# Tuning a nanobody against a DUF2190 domain

The site on this DUF2190 domain-containing protein from Betaproteobacteria posed a mixed chemical problem. Its strands offered hydrophobic side chains and backbone hydrogen-bonding groups, while charged residues and both chain ends lay nearby. A nanobody had to cover the nonpolar surface while accommodating those polar neighbours.

Target sequence: MSAFHITTDGVSVVTGAASASVAIPSTSAGTPPKFVRVAASAECYVRPGIGAGTTATSNSILVQPADSVVLAVFGLTHIGYIQGQAAARLNIVPIENLQ

Starting nanobody: EVQLVESGGGLVQPGGSLRLSCTTSTSLSGIVYVGWYRQAPGKQRELVASIFSSGSTKYADSMKGRFTISRDNARNTVFLEMNNLTTEDTAVYYCNAFHRQSLFRVKQYWGQGTQVTVSS

In silico complex, binder last:
């Protein structure tokens, strides 16, 4: 049974050796989500934060290809990300839980 | 691994009341969000009420003043008190919880659901 209401497109980025960030995608209502699902094609690291200067390091949240993660992102604006050994496609989608 | 067990459903007459319980297998101090959802046959699952670890609560508009969500940390239980029930409240009610794994990472869990039937 699917638990998530995912009714809008999120964002996809490609990770690199240097940390970068992306704005957390809005819900279909145009509002900030409280939770996002994050999945990646290869090992990488992510960190939610505030502002475009948000960064991730190898001590940040691990995302593996077989193990997507859900992040609580209340009041946050960006996801920082960095590759592991190789570039990964990172997909971030809002979870449309009823706010 | 967190398990959620709903209870308290059943058959009730219109105008009656029920209290649903969602008991977690772990301390509620690690649960950042609990939502009660319901799904009637042929309809999409919809939020009924939710409570965040901050104590903030939300209710769907159609439940205004009839339903109350609350937490009992000592019992690892979240309650949904439902009053003035009508046949339109007939549905399977599900507990949804997000368990904190780290500063930001959470895992979502669902219970098996409990049937509420409002019928004369």
């Amino acid at each position: 049974m699917s638990a998530f209401h995912i009714t809008t497109d999120g964002v996809s980025v490609v990770t690199g050796a240097a940390s970068a960030s992306v704005a957390i995608p809005s819900t279909s209502a145009g509002t900030p989500p409280k939770f996002v699902r994050v999945a990646a094609s290869a090992e990488c690291y992510v960190r939610p934060g505030i502002g475009a200067g948000t960064t991730a390091t190898s001590n940040s949240i691990l995302v593996q290809p077989a193990d997507s993660v859900v992040l609580a992102v209340f009041g946050l604006t960006h996801i920082g990300y960095i590759q592991g050994q190789a570039a990964a496609r990172l997909n971030i989608v809002p979870i449309e839980n009823l706010q | 691994e967190v398990q959620l067990v709903e209870s308290g459903g059943g058959l009730v007459q219109p105008g009656g009341s029920l209290r649903l319980s969602c008991t977690t297998s772990t301390s509620l101090s690690g649960i950042v969000y609990v939502g009660w959802y319901r799904q009637a046959p042929g309809k999409q699952r919809e939020l009924v009420a939710s409570i965040f670890s901050s104590g903030s609560t939300k209710y769907a508009d159609s439940m205004k003043g009839r339903f109350t969500i609350s937490r009992d940390n000592a019992r690892n239980t979240v309650f949904l008190e439902m009053n003035n029930l009508t046949t339109e409240d007939t549905a399977v009610y599900y507990c949804n919880a997000f368990h904190r794994q780290s500063l930001f990472r959470v895992k979502q869990y669902w219970g098996q659901g409990t049937q509420v039937t409002v019928s004369s």

All structures and outcomes here were computed, and every statement about binding rests on a predicted score for the interface. Residues are numbered sequentially along each chain, without an antibody numbering scheme.

In the starting model, the nanobody's CDR3 lay along a target strand, with Phe104 and Val106 making backbone hydrogen bonds to target Ala72 and Val70. Binder residues from CDR1 and CDR3 gathered around target Phe35, and CDR2 sat near target Lys34. Each variant was compared with the parent sequence, meaning the best design up to that point.

## Leucine in place of Arg105

With leucine in place of Arg105 in CDR3, the first variant was superior by the score. The arginine had formed a salt bridge with target Asp67 and rested against target Val69. Leucine kept only the Val69 contact, while binder Tyr33 and Tyr37 picked up contacts with target Asn97. The salt bridge was evidently dispensable, perhaps because exposed ion pairs compete with water. Leu105 was carried forward.

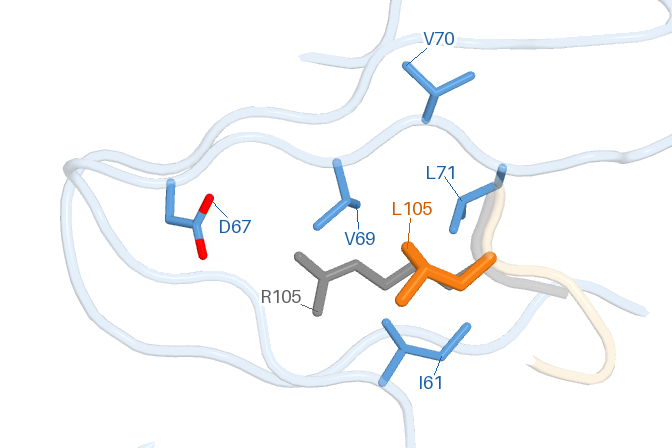
Leucine in place of Arg105 near target Asp67 and Val69, with the old side chain gray, the new one orange and target residues blue. Dashes in these pictures mark polar contacts in a single prediction; the discussion ignores those that don't recur across predictions.

## Alanine in place of Tyr33, asparagine in place of Leu105

Alanine in place of Tyr33 in CDR1, together with asparagine in place of Leu105, was predicted to be very harmful. Tyr33 had lain against target Phe35 and Leu98 and hydrogen-bonded to the backbone of Asn97, while Leu105 covered target Val69. The model could no longer place the binder reliably. Losing the ring or setting an amide beside the valine could each have contributed.

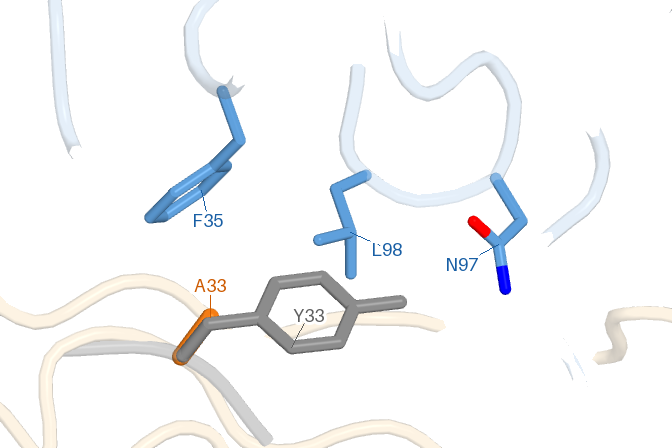
Alanine in place of Tyr33, laid onto the parent's pose, with target Phe35, Asn97 and Leu98.

## Glutamate in place of Phe52 and Lys58

Glutamate in place of both Phe52 and Lys58 in CDR2 made the nanobody more likely to bind, by the model. Phe52 had touched target Lys34, Phe35 and Gln99, whereas Lys58 only grazed Gln99. Each glutamate formed a salt bridge with Lys34, and Glu52 also met target Phe74.

The pose shifted: binder Val32 reached Phe74, Tyr33 settled against Lys34, and contacts with target Leu98 disappeared. Charge complementarity was a plausible explanation, although neither change was tested alone. Both entered the parent sequence.

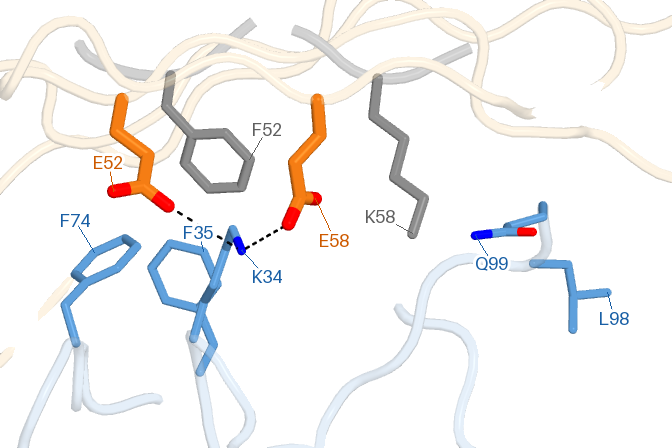
Glutamate in place of Phe52 and Lys58, with target Lys34, Phe35, Phe74 and Gln99.

## Threonine in place of Phe98

Threonine in place of Phe98 in CDR3 was far inferior by the score. The phenylalanine had nestled among target Phe4, Phe35 and Val70, and without it no dependable pose emerged. A short, partly polar side chain probably could not fill this hydrophobic cluster.

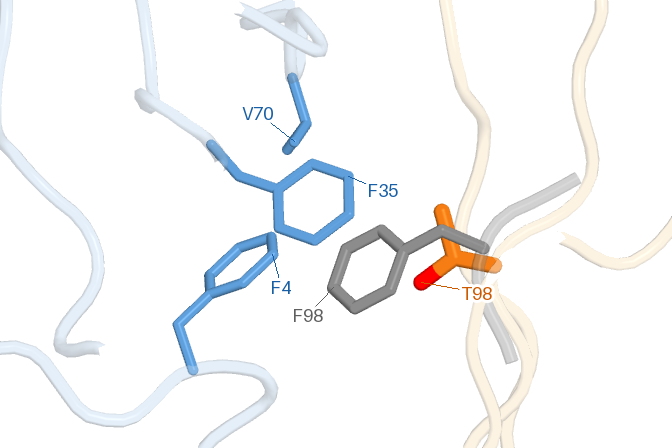
Threonine in place of Phe98, with target Phe4, Phe35 and Val70.

## Asparagine in place of Phe98, alanine in place of Phe104

A variant with asparagine in place of Phe98 and alanine in place of Phe104 was much less likely to bind, by the model. Besides the ring at 98, it gave up the one that had covered target Pro48, Ile61 and Leu76. Its docking became uncertain, plausibly through lost hydrophobic burial, but the two changes could not be weighed separately.

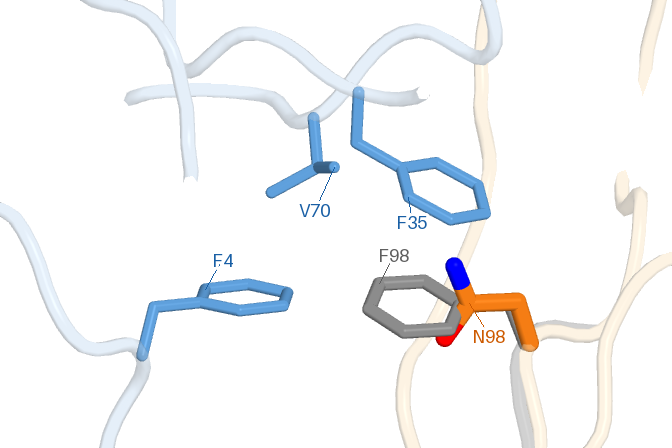
Asparagine in place of Phe98, superimposed on the parent's pose, with target Phe4, Phe35 and Val70.

## Threonine in place of Phe98, tryptophan in place of Phe104

Pairing threonine in place of Phe98 with tryptophan in place of Phe104 was predicted to be strongly harmful. Again the model found no convincing complex. Thr98 alone had already had that effect, so this showed only that a larger ring at 104 did not rescue it. Whether tryptophan suited the target's Pro48, Ile61 and Leu76 remained open.

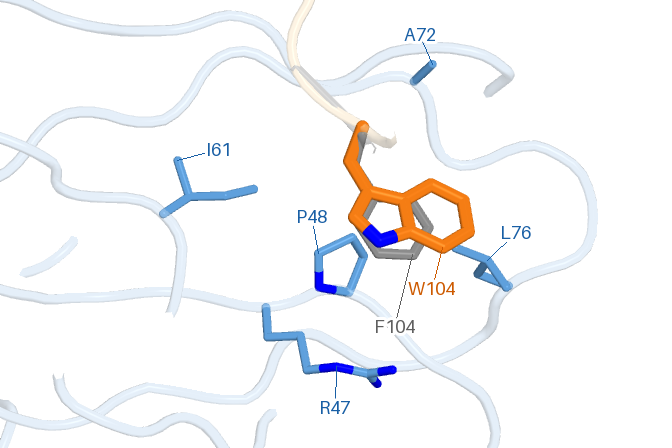
Tryptophan in place of Phe104, with target Pro48, Ile61, Ala72 and Leu76.

## Asparagine in place of Phe98

On its own, asparagine in place of Phe98 was far inferior by the score. As with threonine, no trustworthy pose remained. Two different small polar residues had now given the same result, suggesting that target Phe4, Phe35 and Val70 needed a large nonpolar partner. This change could also account for the earlier result with Ala104.

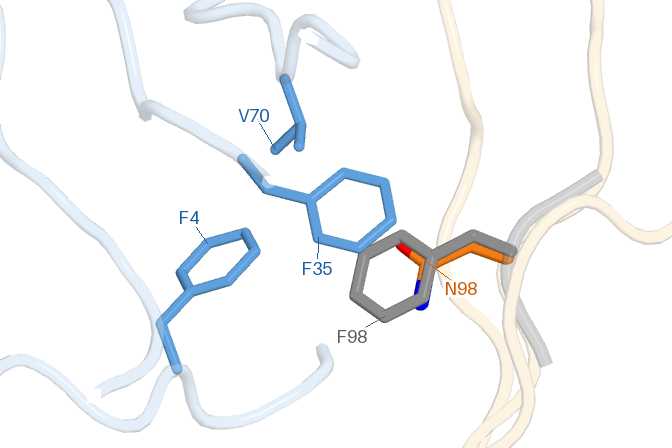
Asparagine in place of Phe98, with target Phe4, Phe35 and Val70.

## Aspartate in place of Glu52, isoleucine in place of Phe104

The nanobody became much less likely to bind, by the model, with aspartate in place of Glu52 and isoleucine in place of Phe104. Glu52 had reached target Lys34 and Phe74, and Phe104 had spanned target Pro48, Ile61 and Leu76. The variant could not be docked with confidence. Although charge and hydrophobicity were preserved, the shorter acid or the loss of a flat ring may have spoiled the fit.

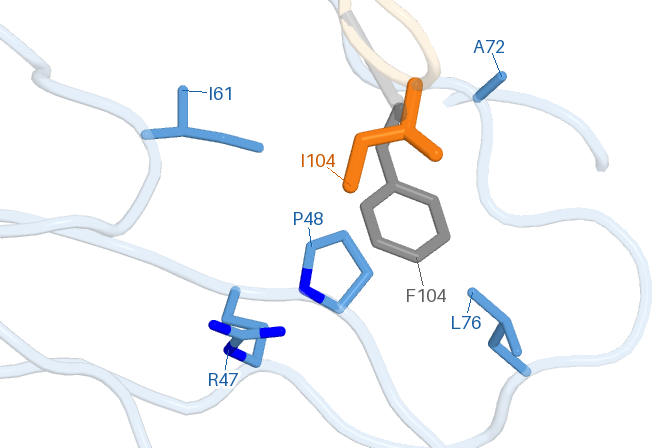
Isoleucine in place of Phe104, with target Pro48, Ile61, Ala72 and Leu76.

## Threonine in place of Val106

Threonine in place of Val106 in CDR3 was predicted to be very harmful. The valine had pressed against target Phe35 and Val70 while its backbone paired with Val70, and the variant had no reliable pose. Threonine is nearly the same shape but replaces a methyl with a hydroxyl. The likely cost was burying that hydroxyl without a hydrogen-bonding partner.

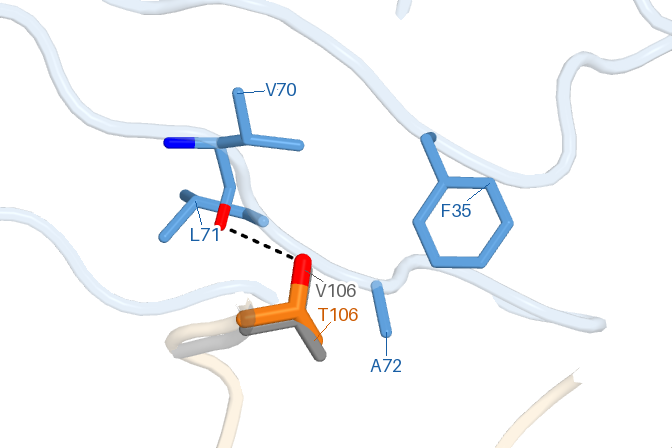
Threonine in place of Val106, with target Phe35, Val70, Leu71 and Ala72.

## Tyrosine in place of Leu103

Tyrosine in place of Leu103 in CDR3 was predicted to be harmless, though no improvement. Neither side chain touched the target consistently, which probably explained the tolerance. Elsewhere, binder Tyr33 gained a contact with target Phe74, while binder Leu47 and Glu52 lost packing against target Asn97 and Lys34, respectively. The parent sequence kept leucine.

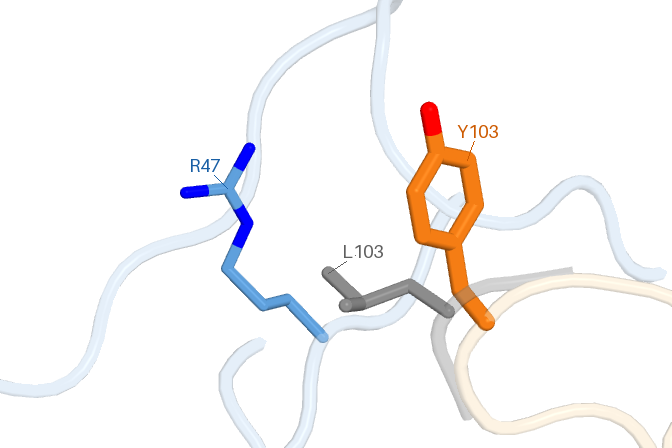
Tyrosine in place of Leu103, with target Arg47.

## Proline in place of Tyr33

By the score, proline in place of Tyr33 was far inferior. The tyrosine had lain against target Lys34 and Phe35 and hydrogen-bonded to Asn97, and the model lost confidence in the complex without it. Proline removes the aromatic ring and hydroxyl and also constrains the backbone, any of which might have mattered.

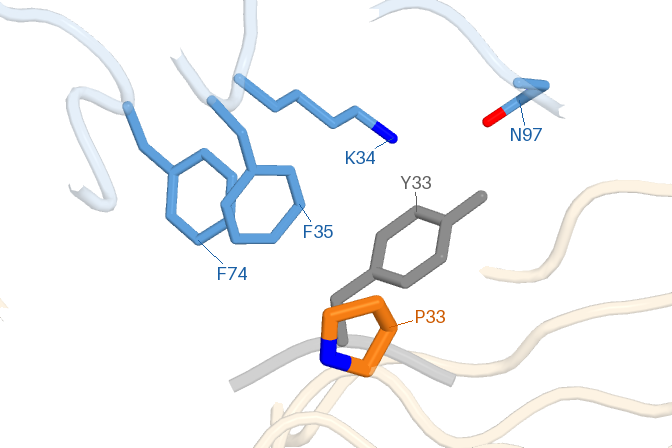
Proline in place of Tyr33, with target Lys34, Phe35, Phe74 and Asn97.

## Aspartate in place of Glu58

Aspartate in place of Glu58 left the nanobody about as likely to bind, by the model. The shorter acid lost the salt bridge to target Lys34 and made no lasting contact, and binder Phe98 lost touch with target Phe4. That bridge therefore seemed to contribute little, perhaps because Glu52 was still available to the lysine. Glu58 was retained.

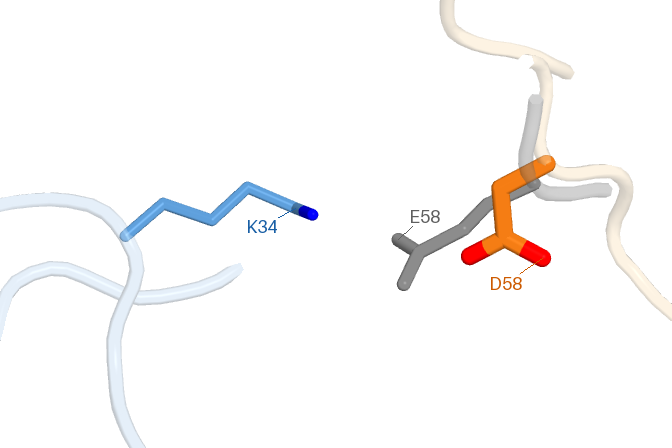
Aspartate in place of Glu58, with target Lys34.

## Tyrosine in place of Phe104, glutamate in place of Gln108

Tyrosine in place of Phe104 with glutamate in place of Gln108, both in CDR3, was far superior by the score. Tyr104 preserved the contacts with target Pro48, Ile61 and Leu76 and the backbone bond to Ala72. Whereas Gln108 had leaned on target Phe4, Glu108 hydrogen-bonded to Ser2 and the backbone of Ala3. Binder Trp110 also gained a hydrogen bond to the backbone of target Met1, although Glu52 lost its packing against target Lys34 and Phe98 its contact with target Val70.

A carboxylate is a good acceptor for hydroxyl and backbone NH groups, so anchoring the target's N-terminus may have explained the gain. Neither change was isolated, however, and both were carried forward.

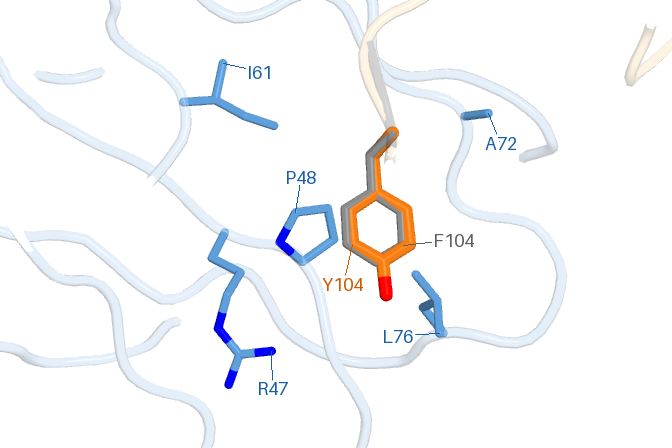
Tyrosine in place of Phe104, with target Pro48, Ile61, Ala72 and Leu76.

## Isoleucine in place of Glu52, arginine in place of Tyr104

Isoleucine in place of Glu52 combined with arginine in place of Tyr104 was predicted to be severely harmful. No credible pose was found. Isoleucine could not form the salt bridge to target Lys34, and arginine brought a charge to the position facing target Pro48, Ile61 and Leu76. Either could have been responsible.

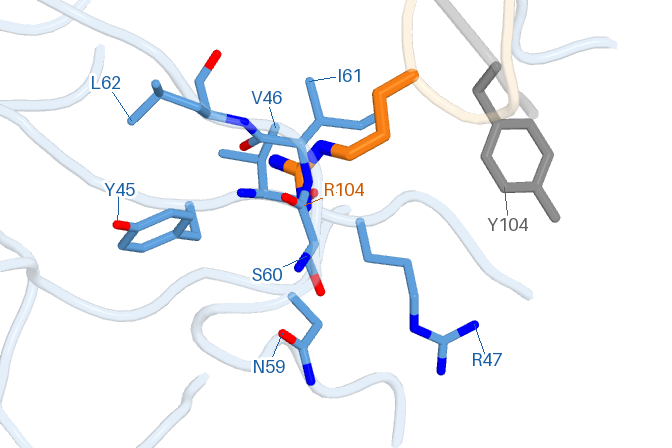
Arginine in place of Tyr104, laid onto the parent's pose, with target Tyr45, Arg47, Ile61 and neighbouring residues.

## Aspartate in place of Glu58, methionine in place of Leu105

With aspartate in place of Glu58 and methionine in place of Leu105, the variant was far inferior by the score. Asp58 again lost the bridge to target Lys34, while Met105 kept the contact with target Val69 and added Ile61. These contacts did not explain so large a drop. Asp58 had been tolerated in an earlier parent, which cast suspicion on methionine without establishing it as the cause.

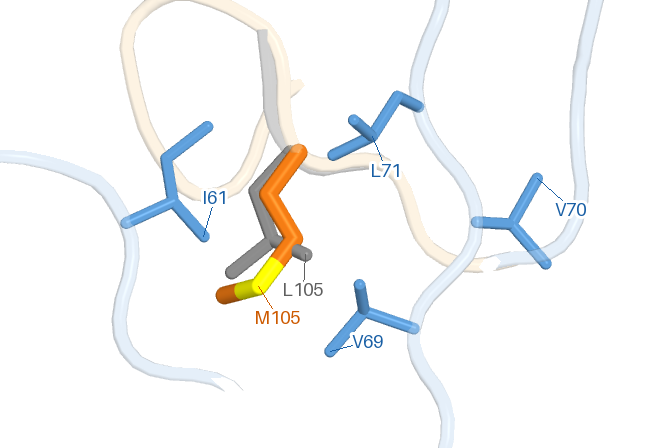
Methionine in place of Leu105, with target Ile61, Val69, Val70 and Leu71.

## Tryptophan in place of Tyr33, glycine in place of Glu52

Tryptophan in place of Tyr33 and glycine in place of Glu52 made binding much less likely, by the model. Trp33 still touched target Lys34 and Phe35 but lost the tyrosine's contact with Phe4 and hydrogen bond to Asn97. Gly52 offered nothing to target Lys34 or Phe74. Binder Val32 also let go of Phe74, and Tyr37 lost its hydrogen bond to Asn97. This side of the interface appeared to loosen, though the blame could not be divided.

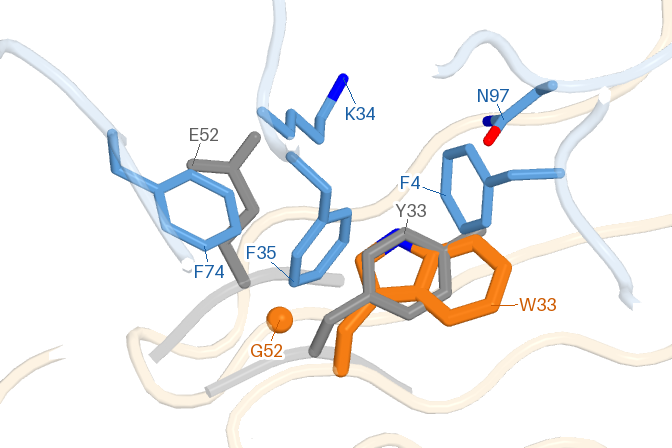
Tryptophan in place of Tyr33 and glycine in place of Glu52, with target Phe4, Lys34, Phe35, Phe74 and Asn97.

## The resulting design

The best design carried Glu52, Glu58, Tyr104, Leu105 and Glu108. It was far superior to the starting nanobody by the score, and its interface was predicted with confidence.

Final nanobody: EVQLVESGGGLVQPGGSLRLSCTTSTSLSGIVYVGWYRQAPGKQRELVASIESSGSTEYADSMKGRFTISRDNARNTVFLEMNNLTTEDTAVYYCNAFHRQSLYLVKEYWGQGTQVTVSS

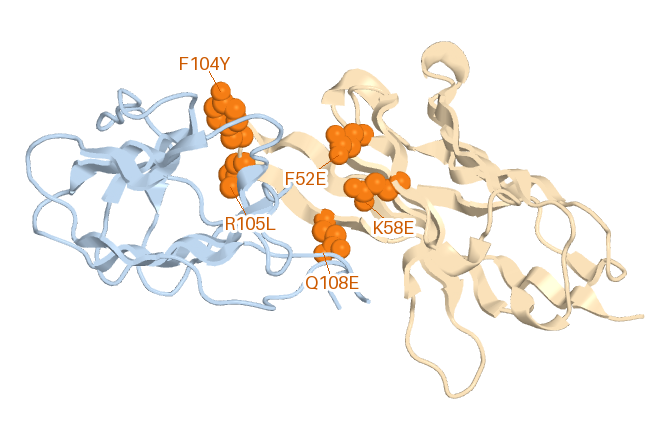
The whole final complex, with the target pale blue, the binder pale orange and side chains that differ from the start as orange spheres.

## What this target wants from a binder

Above all, the predictions favored a hydrophobic core around target Phe35, with a large nonpolar ring at binder position 98 and valine at 106. Tyrosine at 33 completed that core while hydrogen-bonding to target Asn97. Along CDR3, they favored backbone pairing with target Val70 and Ala72, leucine at 105 against Val69, and tyrosine or phenylalanine at 104 over Pro48, Ile61 and Leu76. Evidence on 104 came only from combined changes.

At the edges, the best-scoring designs placed glutamate at 52 beside target Lys34 and at 108 beside the target's N-terminus, each introduced alongside another change. Position 58 tolerated either acid when changed alone, and 103 accepted leucine or tyrosine. The clearest things to avoid, by the model, were small polar residues at 98, a hydroxyl at 106 and proline at 33.